# Mutating a minibinder against a Clostridium PemK/MazF toxin

The target is a type II toxin-antitoxin system PemK/MazF family toxin from Clostridium: MKCGQGLLLEMDYADGERITKKRPFLVIEVSEKKIKVLNVSSSKNKEHKLGFKSNKRINKYNPPFLKPSFVKLDALYIIEKDSRLKHFLLNNGRKIFPLELENIIESFYDFKKNNTVLQKNTSIDEILKVNAEALSEVAAAK

The starting design is an 80-residue minibinder: SLRETIESYDFDEDPDDFARLLVRYARSRGGKGLDAYLMVAAFSAWQNGELSSEELRRALLAFFPLDQAEARRTGHPPEN

The site runs from a target loop, carrying Arg94, Lys95, Ile96 and Phe97, into a helix carrying Pro98, Leu99, Glu102, Asn103 and Glu106. Phe97, Pro98 and Leu99 form its hydrophobic middle, with positive charges on the loop side and negative charges on the helix side.

From the binder's second helix, Val23 rests against target Pro98, Leu99 and Glu102, and Arg20 against Glu102. Binder Asp16 forms a salt bridge with target Lys95, while binder Arg27 touches Leu99, hydrogen-bonds to Asn103 and pairs with Glu106. The binder's third helix covers Phe97 and Pro98 with Tyr37, Val40, Ala41, Phe43 and Ser44, and its Gln47 and Asn48 hydrogen-bond to the target loop's backbone. Just beyond, binder Glu50 pairs with target Arg94.

All structures and binding effects here are model predictions, so experiments might show something different. Each mutant is built on and compared with the baseline, the best design so far.

## Mutant 1: Val40Ile

With Val40Ile in place, the binder is predicted to roughly match the baseline. Isoleucine adds a carbon to this third-helix position and meets the same target residues as valine, Phe97 and Pro98. Nearby, binder Asn48 gains a backbone hydrogen bond with target Arg94, while binder Ser44 loses touch with Pro98. These shifts may cancel, and the starting design stays.

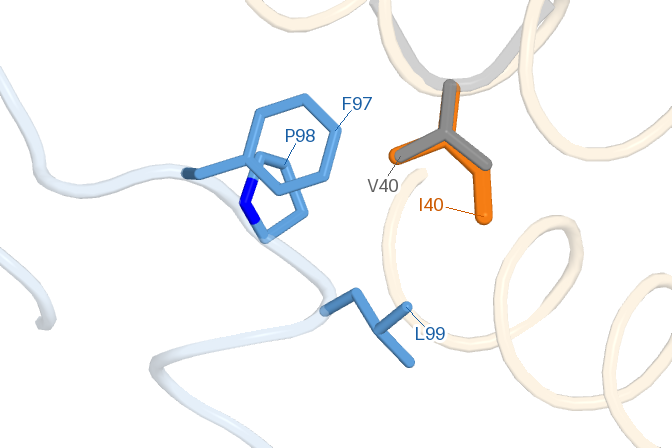
Val40Ile, with the old side chain in gray, the new one in orange, and target Phe97, Pro98 and Leu99 in blue. Each close-up shows one of several predicted models, with close polar atoms joined by dashes; the text counts only contacts that most of the models share.

## Mutant 2: Ala19Arg/Gln47Glu

Against the baseline, Ala19Arg/Gln47Glu likely loses on binding. Ala19, on the binder's second helix, only grazes target Pro98, whereas arginine reaches Pro98 and Leu101 and pairs with Glu102. Glu47 gains a salt bridge to target Lys95 but gives up glutamine's contact with Pro98 and its hydrogen bond to the Ile96 backbone. The salt bridges from binder Asp16 and Glu50 also disappear. The new charge pairs seem not to repay these losses, though this mutant cannot apportion blame between its mutations.

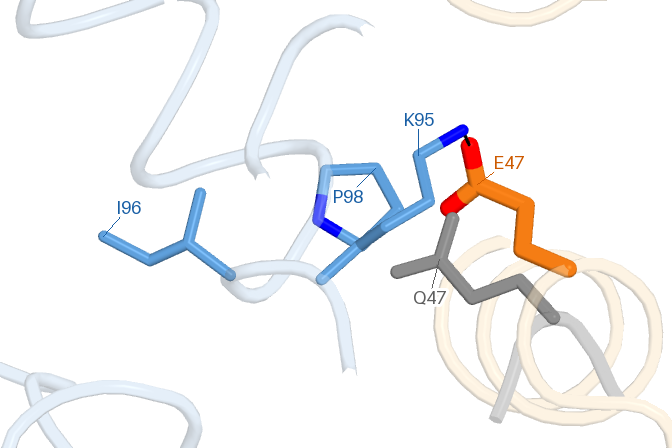
Gln47Glu beside target Lys95, Ile96 and Pro98.

## Mutant 3: Ala26Tyr

Ala26Tyr, when compared with the baseline, produces much tighter predicted binding. Alanine at this second-helix position makes no lasting contact with the target, but tyrosine reaches Leu99. Its broad ring probably shields more of the hydrophobic patch from water. Ala26Tyr is carried forward into the new baseline.

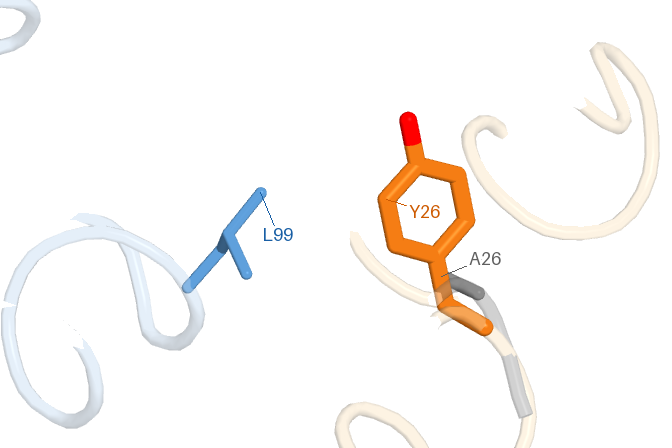
Ala26Tyr beside target Leu99.

## Mutant 4: Asp16Asn/Arg27Pro

With Asp16Asn/Arg27Pro in place, the binder is expected to fall far short of the baseline. No reliable bound arrangement emerges, so the explanation rests on the old contacts. Asparagine lacks the charge that pairs Asp16 with target Lys95. Proline cannot reproduce the bonds from Arg27 to target Asn103 and Glu106, and, having no backbone NH, it may also disturb the second helix. Either mutation could be responsible, and neither is kept.

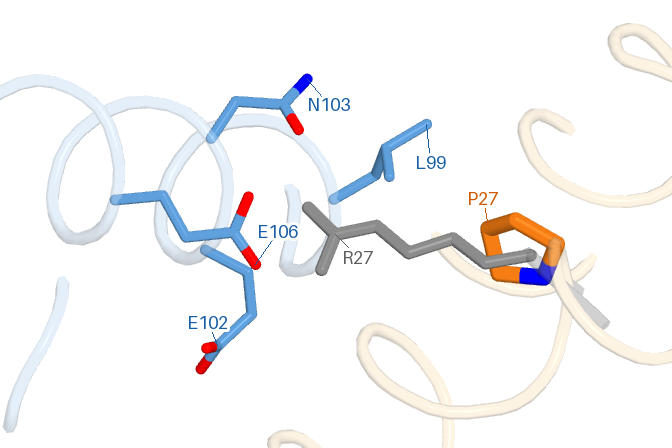
Arg27Pro overlaid on the earlier design's pose, with target Leu99, Glu102, Asn103 and Glu106.

## Mutant 5: Asp16His

Against the baseline, Asp16His likely loses heavily on binding. The binder again cannot be placed with confidence, this time after a single change. Histidine is bulkier than aspartate and mostly neutral, so it cannot offer target Lys95 a negative partner. That suggests the salt bridge is an important anchor, although the ring's size could also matter.

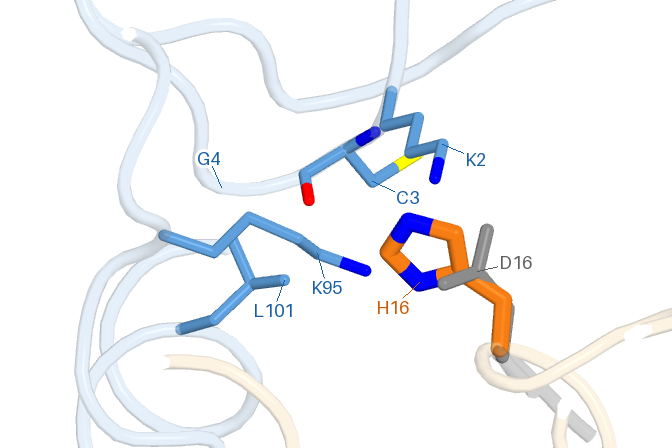
Asp16His overlaid on the earlier design's pose, near target Cys3, Lys95 and Leu101.

## Mutant 6: Val40Ile

Val40Ile, compared with a baseline that now carries Tyr26, produces tighter predicted binding. Isoleucine lies against target Phe97 and Pro98 just as valine does, and may fill the space more completely. The contacts do not explain why the same mutation ties in mutant 1, but the two results show that an effect can depend on the surrounding sequence. The baseline becomes Ala26Tyr/Val40Ile.

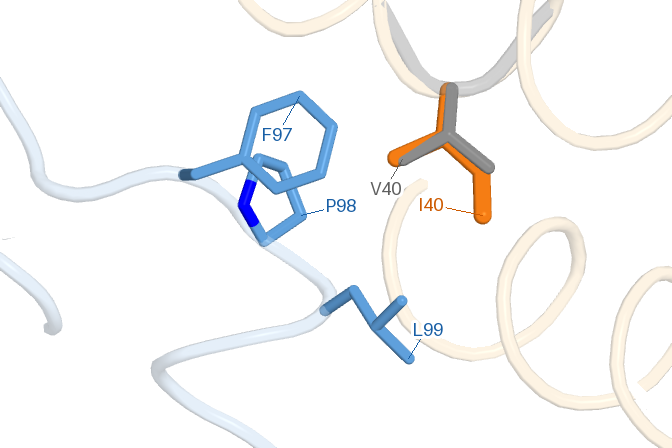
Val40Ile beside target Phe97, Pro98 and Leu99.

## Mutant 7: Ala19Leu

With Ala19Leu in place, the binder is predicted to underperform the baseline by a wide margin. Leucine makes fuller contact with target Pro98 than alanine does. Binder Arg27 also gains a salt bridge to target Glu102, and binder Tyr37 reaches Leu99. However, binder Asp16 loses its pairing with Lys95, and binder Arg20 and Val23 come away from Glu102. The larger side chain may act as a wedge, shifting the second helix off its original partners.

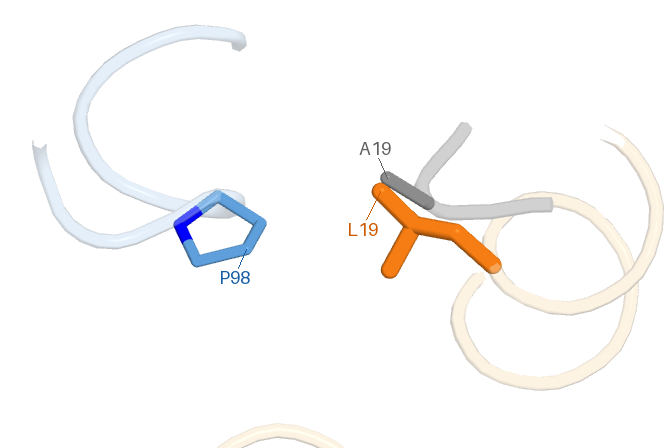
Ala19Leu beside target Pro98.

## Mutant 8: Ala41Val

Against the baseline, Ala41Val likely ties on binding. In this baseline, Ala41 on the binder's third helix only brushes target Phe97, and valine settles against the ring. A nonpolar side chain suits that surface, but the added contact is apparently too little to matter here, and the mutation is set aside.

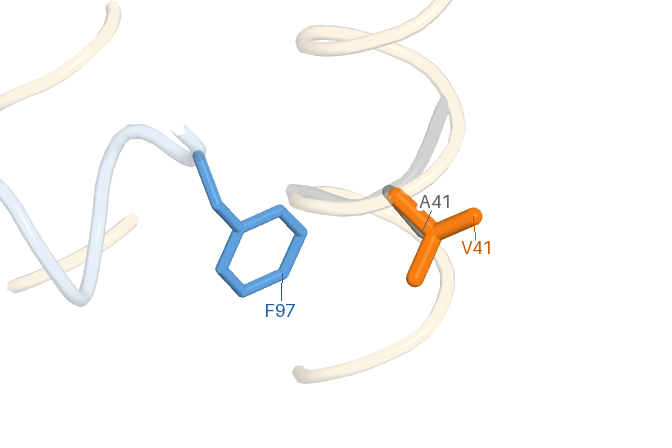
Ala41Val beside target Phe97.

## Mutant 9: Ala19Arg/Ala41Val

Ala19Arg/Ala41Val, when compared with the baseline, produces much looser predicted binding. The original alanines lightly touch target Pro98 and Phe97, respectively, while the mutant's placement is too uncertain to read contacts from. Since Ala41Val alone ties on this baseline, suspicion falls on the arginine.

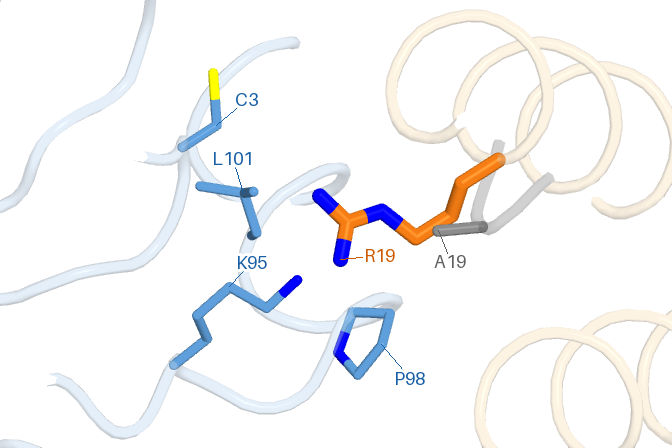
Ala19Arg with target Cys3, Lys95, Pro98 and Leu101.

## Mutant 10: Gln47Glu

With Gln47Glu in place, the binder is expected to trail the baseline. Here Gln47 hydrogen-bonds to the backbone of target Lys95 and Ile96. Glutamate exchanges those bonds for a salt bridge with Lys95, while binder Phe43 leaves Pro98 and binder Tyr37 picks up Leu99. Glutamine's amide can both donate and accept hydrogen bonds, whereas a carboxylate only accepts, which may make it a poorer match for this stretch of backbone.

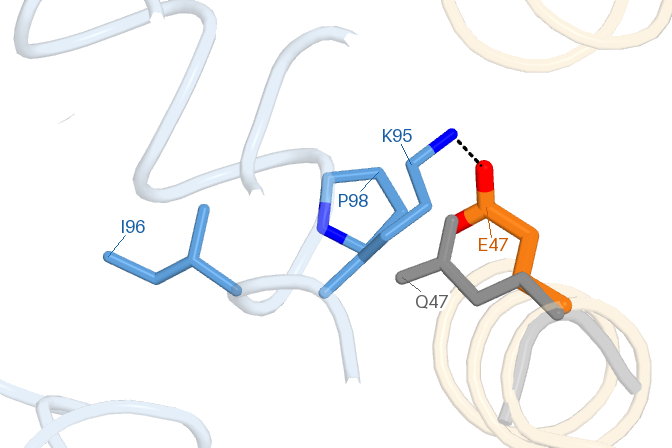
Gln47Glu with target Lys95, Ile96 and Pro98.

## Mutant 11: Tyr26Val

Against the baseline, Tyr26Val likely loses a great deal of binding strength. Valine fails to keep tyrosine's contact with target Leu99, and binder Arg20 also slips off target Glu102. Alanine and valine are both nonpolar and both fare far worse than tyrosine, so the position appears to need reach. Tyr26 stays.

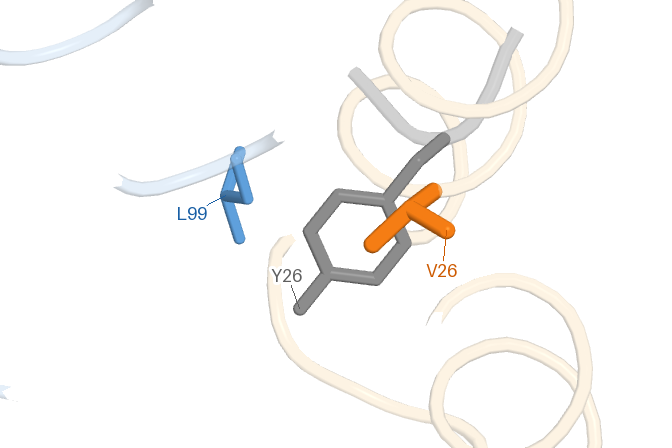
Tyr26Val beside target Leu99.

## Mutant 12: Ala19Arg/Pro65Ala

Ala19Arg/Pro65Ala, set beside the baseline, produces far looser computed binding. Pro65 lies in the binder's fourth helix and has no regular contact with the target, while Ala19 sits right by target Pro98. The mutant yields no trustworthy complex. Crowding by arginine is plausible, but this pair alone cannot exclude an effect of Pro65Ala on the fold.

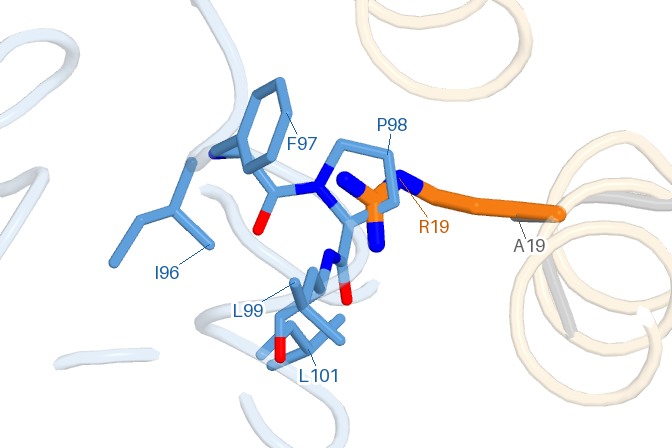
Ala19Arg overlaid on the earlier design's pose, with target Ile96, Phe97, Pro98, Leu99 and Leu101.

## Mutant 13: Ala19Arg

With only Ala19Arg in place, the binder is predicted to fall far below the baseline. Its position on the target is again unresolved, so arginine is enough to account for mutants 9 and 12. Uncharged leucine also fares badly here, which points to size near target Pro98 as the shared problem. Even in mutant 2, where arginine does find contacts, the salt bridge from binder Asp16 is missing, as it is with leucine.

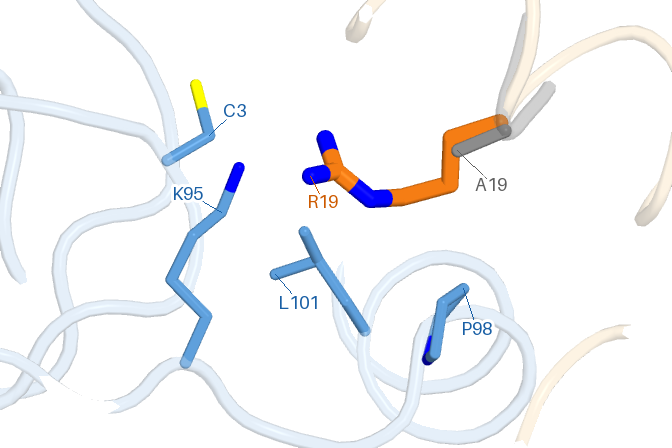
Ala19Arg overlaid on the earlier design's pose, with target Cys3, Lys95, Pro98 and Leu101.

## Mutant 14: Ala69Arg

Against the baseline, Ala69Arg likely comes out even on binding. Neither residue at this fourth-helix position keeps in contact with the target. The long, charged side chain can presumably sit in solvent at little cost or benefit, and the baseline is unchanged.

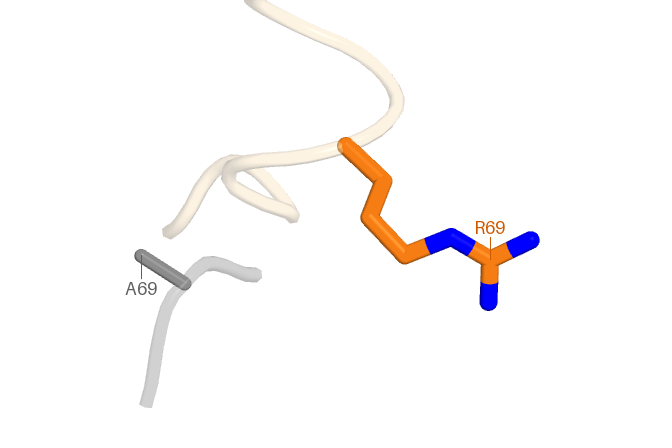
Ala69Arg, with the old binder overlaid on the new pose and no target residue close enough to draw.

## Mutant 15: Asp35Tyr/Ala41Val

Asp35Tyr/Ala41Val, when compared with the baseline, produces tighter predicted binding. Val41 again turns a glancing touch on target Phe97 into real packing. Position 35, also on the third helix, has no persistent target contact as either aspartate or tyrosine.

Because Ala41Val alone ties on this same baseline, Asp35Tyr appears to contribute, by itself or together with valine. The contacts do not show how, though replacing aspartate, a poor helix former, might steady the helix. Both mutations join the baseline.

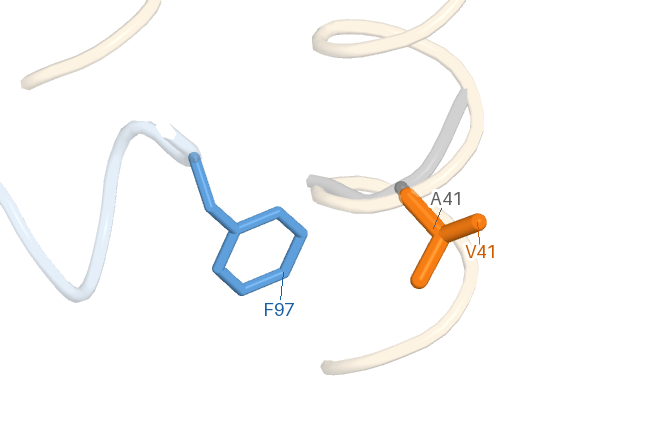
Ala41Val with target Phe97.

## Mutant 16: Gln47Glu

With Gln47Glu in place, the binder is predicted to underperform the updated baseline. Glutamate once more pairs with target Lys95 at the expense of the backbone hydrogen bonds to Lys95 and Ile96. Both it and binder Phe43 lose contact with target Pro98. Seeing this trade again in another background strengthens the case for the neutral amide.

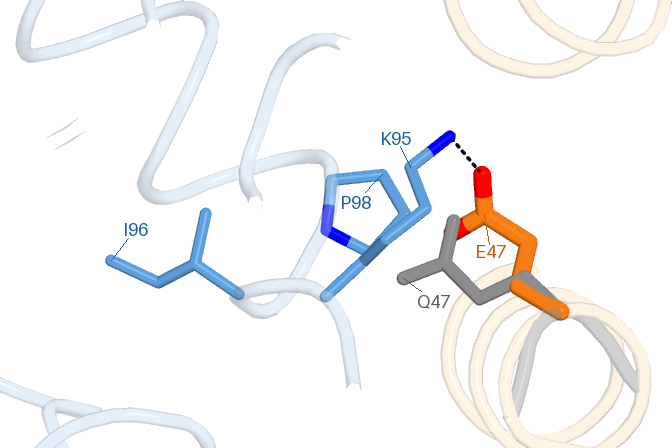
Gln47Glu near target Lys95, Ile96 and Pro98.

## Mutant 17: Phe43Thr

Against the baseline, Phe43Thr likely loses on binding. The phenylalanine ring extends from the binder's third helix to target Pro98, a contact that small, polar threonine does not maintain. One helical turn away, binder Gln47 also loses Pro98 and its hydrogen bond to the Ile96 backbone. Phe43 may therefore both cover the proline and help position its neighbor, and it is retained.

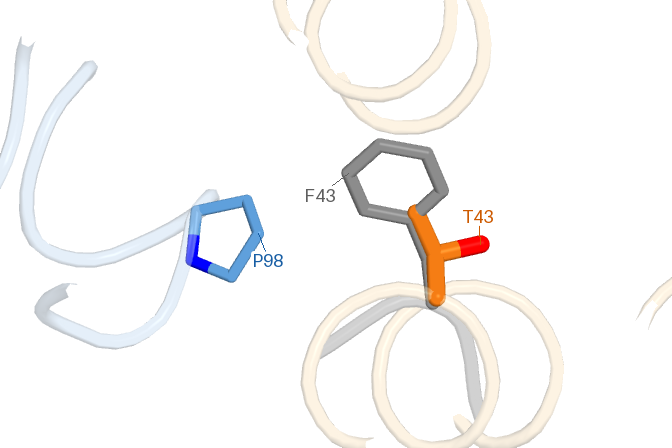
Phe43Thr beside target Pro98.

## Mutant 18: Asn48Tyr

Asn48Tyr, relative to the baseline, produces much looser modelled binding. Tyrosine preserves asparagine's contact with target Arg94 and a hydrogen bond to the Lys95 backbone, and even reaches target Pro63. The losses appear elsewhere on the third helix: binder Ser44 and Gln47 leave Pro98, and Gln47 no longer bonds to the Ile96 backbone. Making room for the ring may push the helix away from the middle of the site.

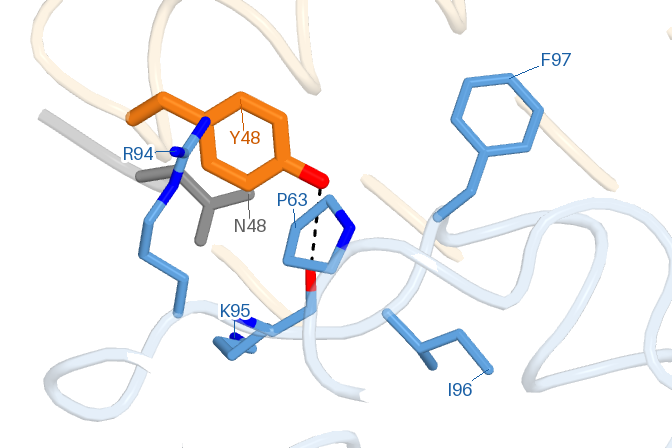
Asn48Tyr with target Pro63, Arg94, Lys95, Ile96 and Phe97.

## Mutant 19: Ile40Trp

With Ile40Trp in place, the binder is expected to perform far worse than the baseline. Ile40 nestles against target Phe97 and Pro98, whereas the tryptophan mutant has no dependable bound structure. Valine and isoleucine both fit here, so the much larger indole ring probably overfills the space. Ile40 stays.

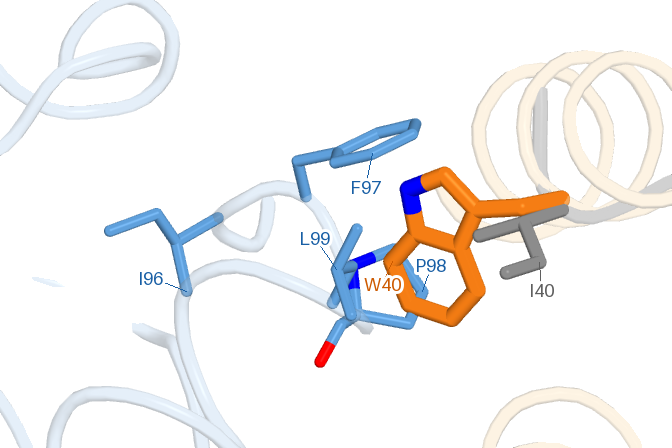
Ile40Trp overlaid on the earlier design's pose, with target Ile96, Phe97, Pro98 and Leu99.

## The final design: Ala26Tyr/Asp35Tyr/Val40Ile/Ala41Val

The best design overall is mutant 15: SLRETIESYDFDEDPDDFARLLVRYYRSRGGKGLYAYLMIVAFSAWQNGELSSEELRRALLAFFPLDQAEARRTGHPPEN

It is predicted to bind far better than the starting design, and its interface is modelled with confidence.

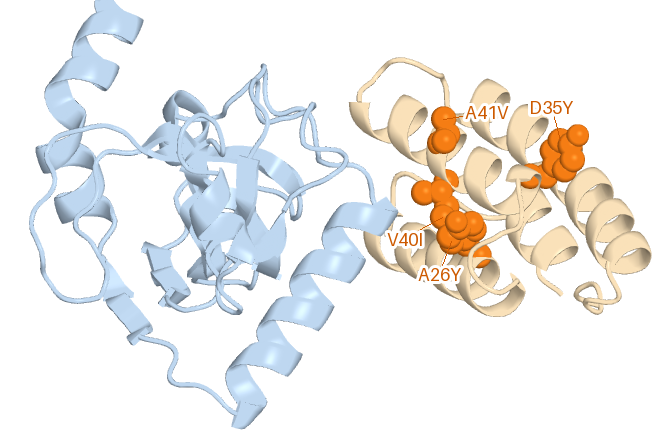
The final complex, with the target in pale blue, the binder in pale orange, and the side chains that differ from the start as orange spheres.

## What this target wants from a binder

The predictions favor close, well-fitted cover over target Phe97, Pro98 and Leu99. The largest gain comes from tyrosine at binder position 26, which reaches Leu99 where alanine and valine do not. Position 40 favors a medium, branched hydrophobic side chain, with isoleucine preferred once Tyr26 is present, and position 43 favors phenylalanine over threonine. Binder Val23, Tyr37 and Ser44 complete this surface, though they are not varied. Val41 helps only in company with Tyr35, whose role remains unexplained.

Around that middle, the favored design keeps a negative charge at binder position 16 for target Lys95, and neutral amides at positions 47 and 48 for the target loop's backbone. It also retains binder Arg20 against Glu102, Arg27 against Asn103 and Glu106, and Glu50 against Arg94, although no mutant isolates their contributions.

The predictions argue against enlarging binder Ala19, placing tryptophan at 40 or tyrosine at 48, removing the charge at 16, or trading the backbone bonds of Gln47 for a salt bridge. Several mutants gain contacts and still lose predicted affinity, so the additions most favored are those that leave the existing anchors in place.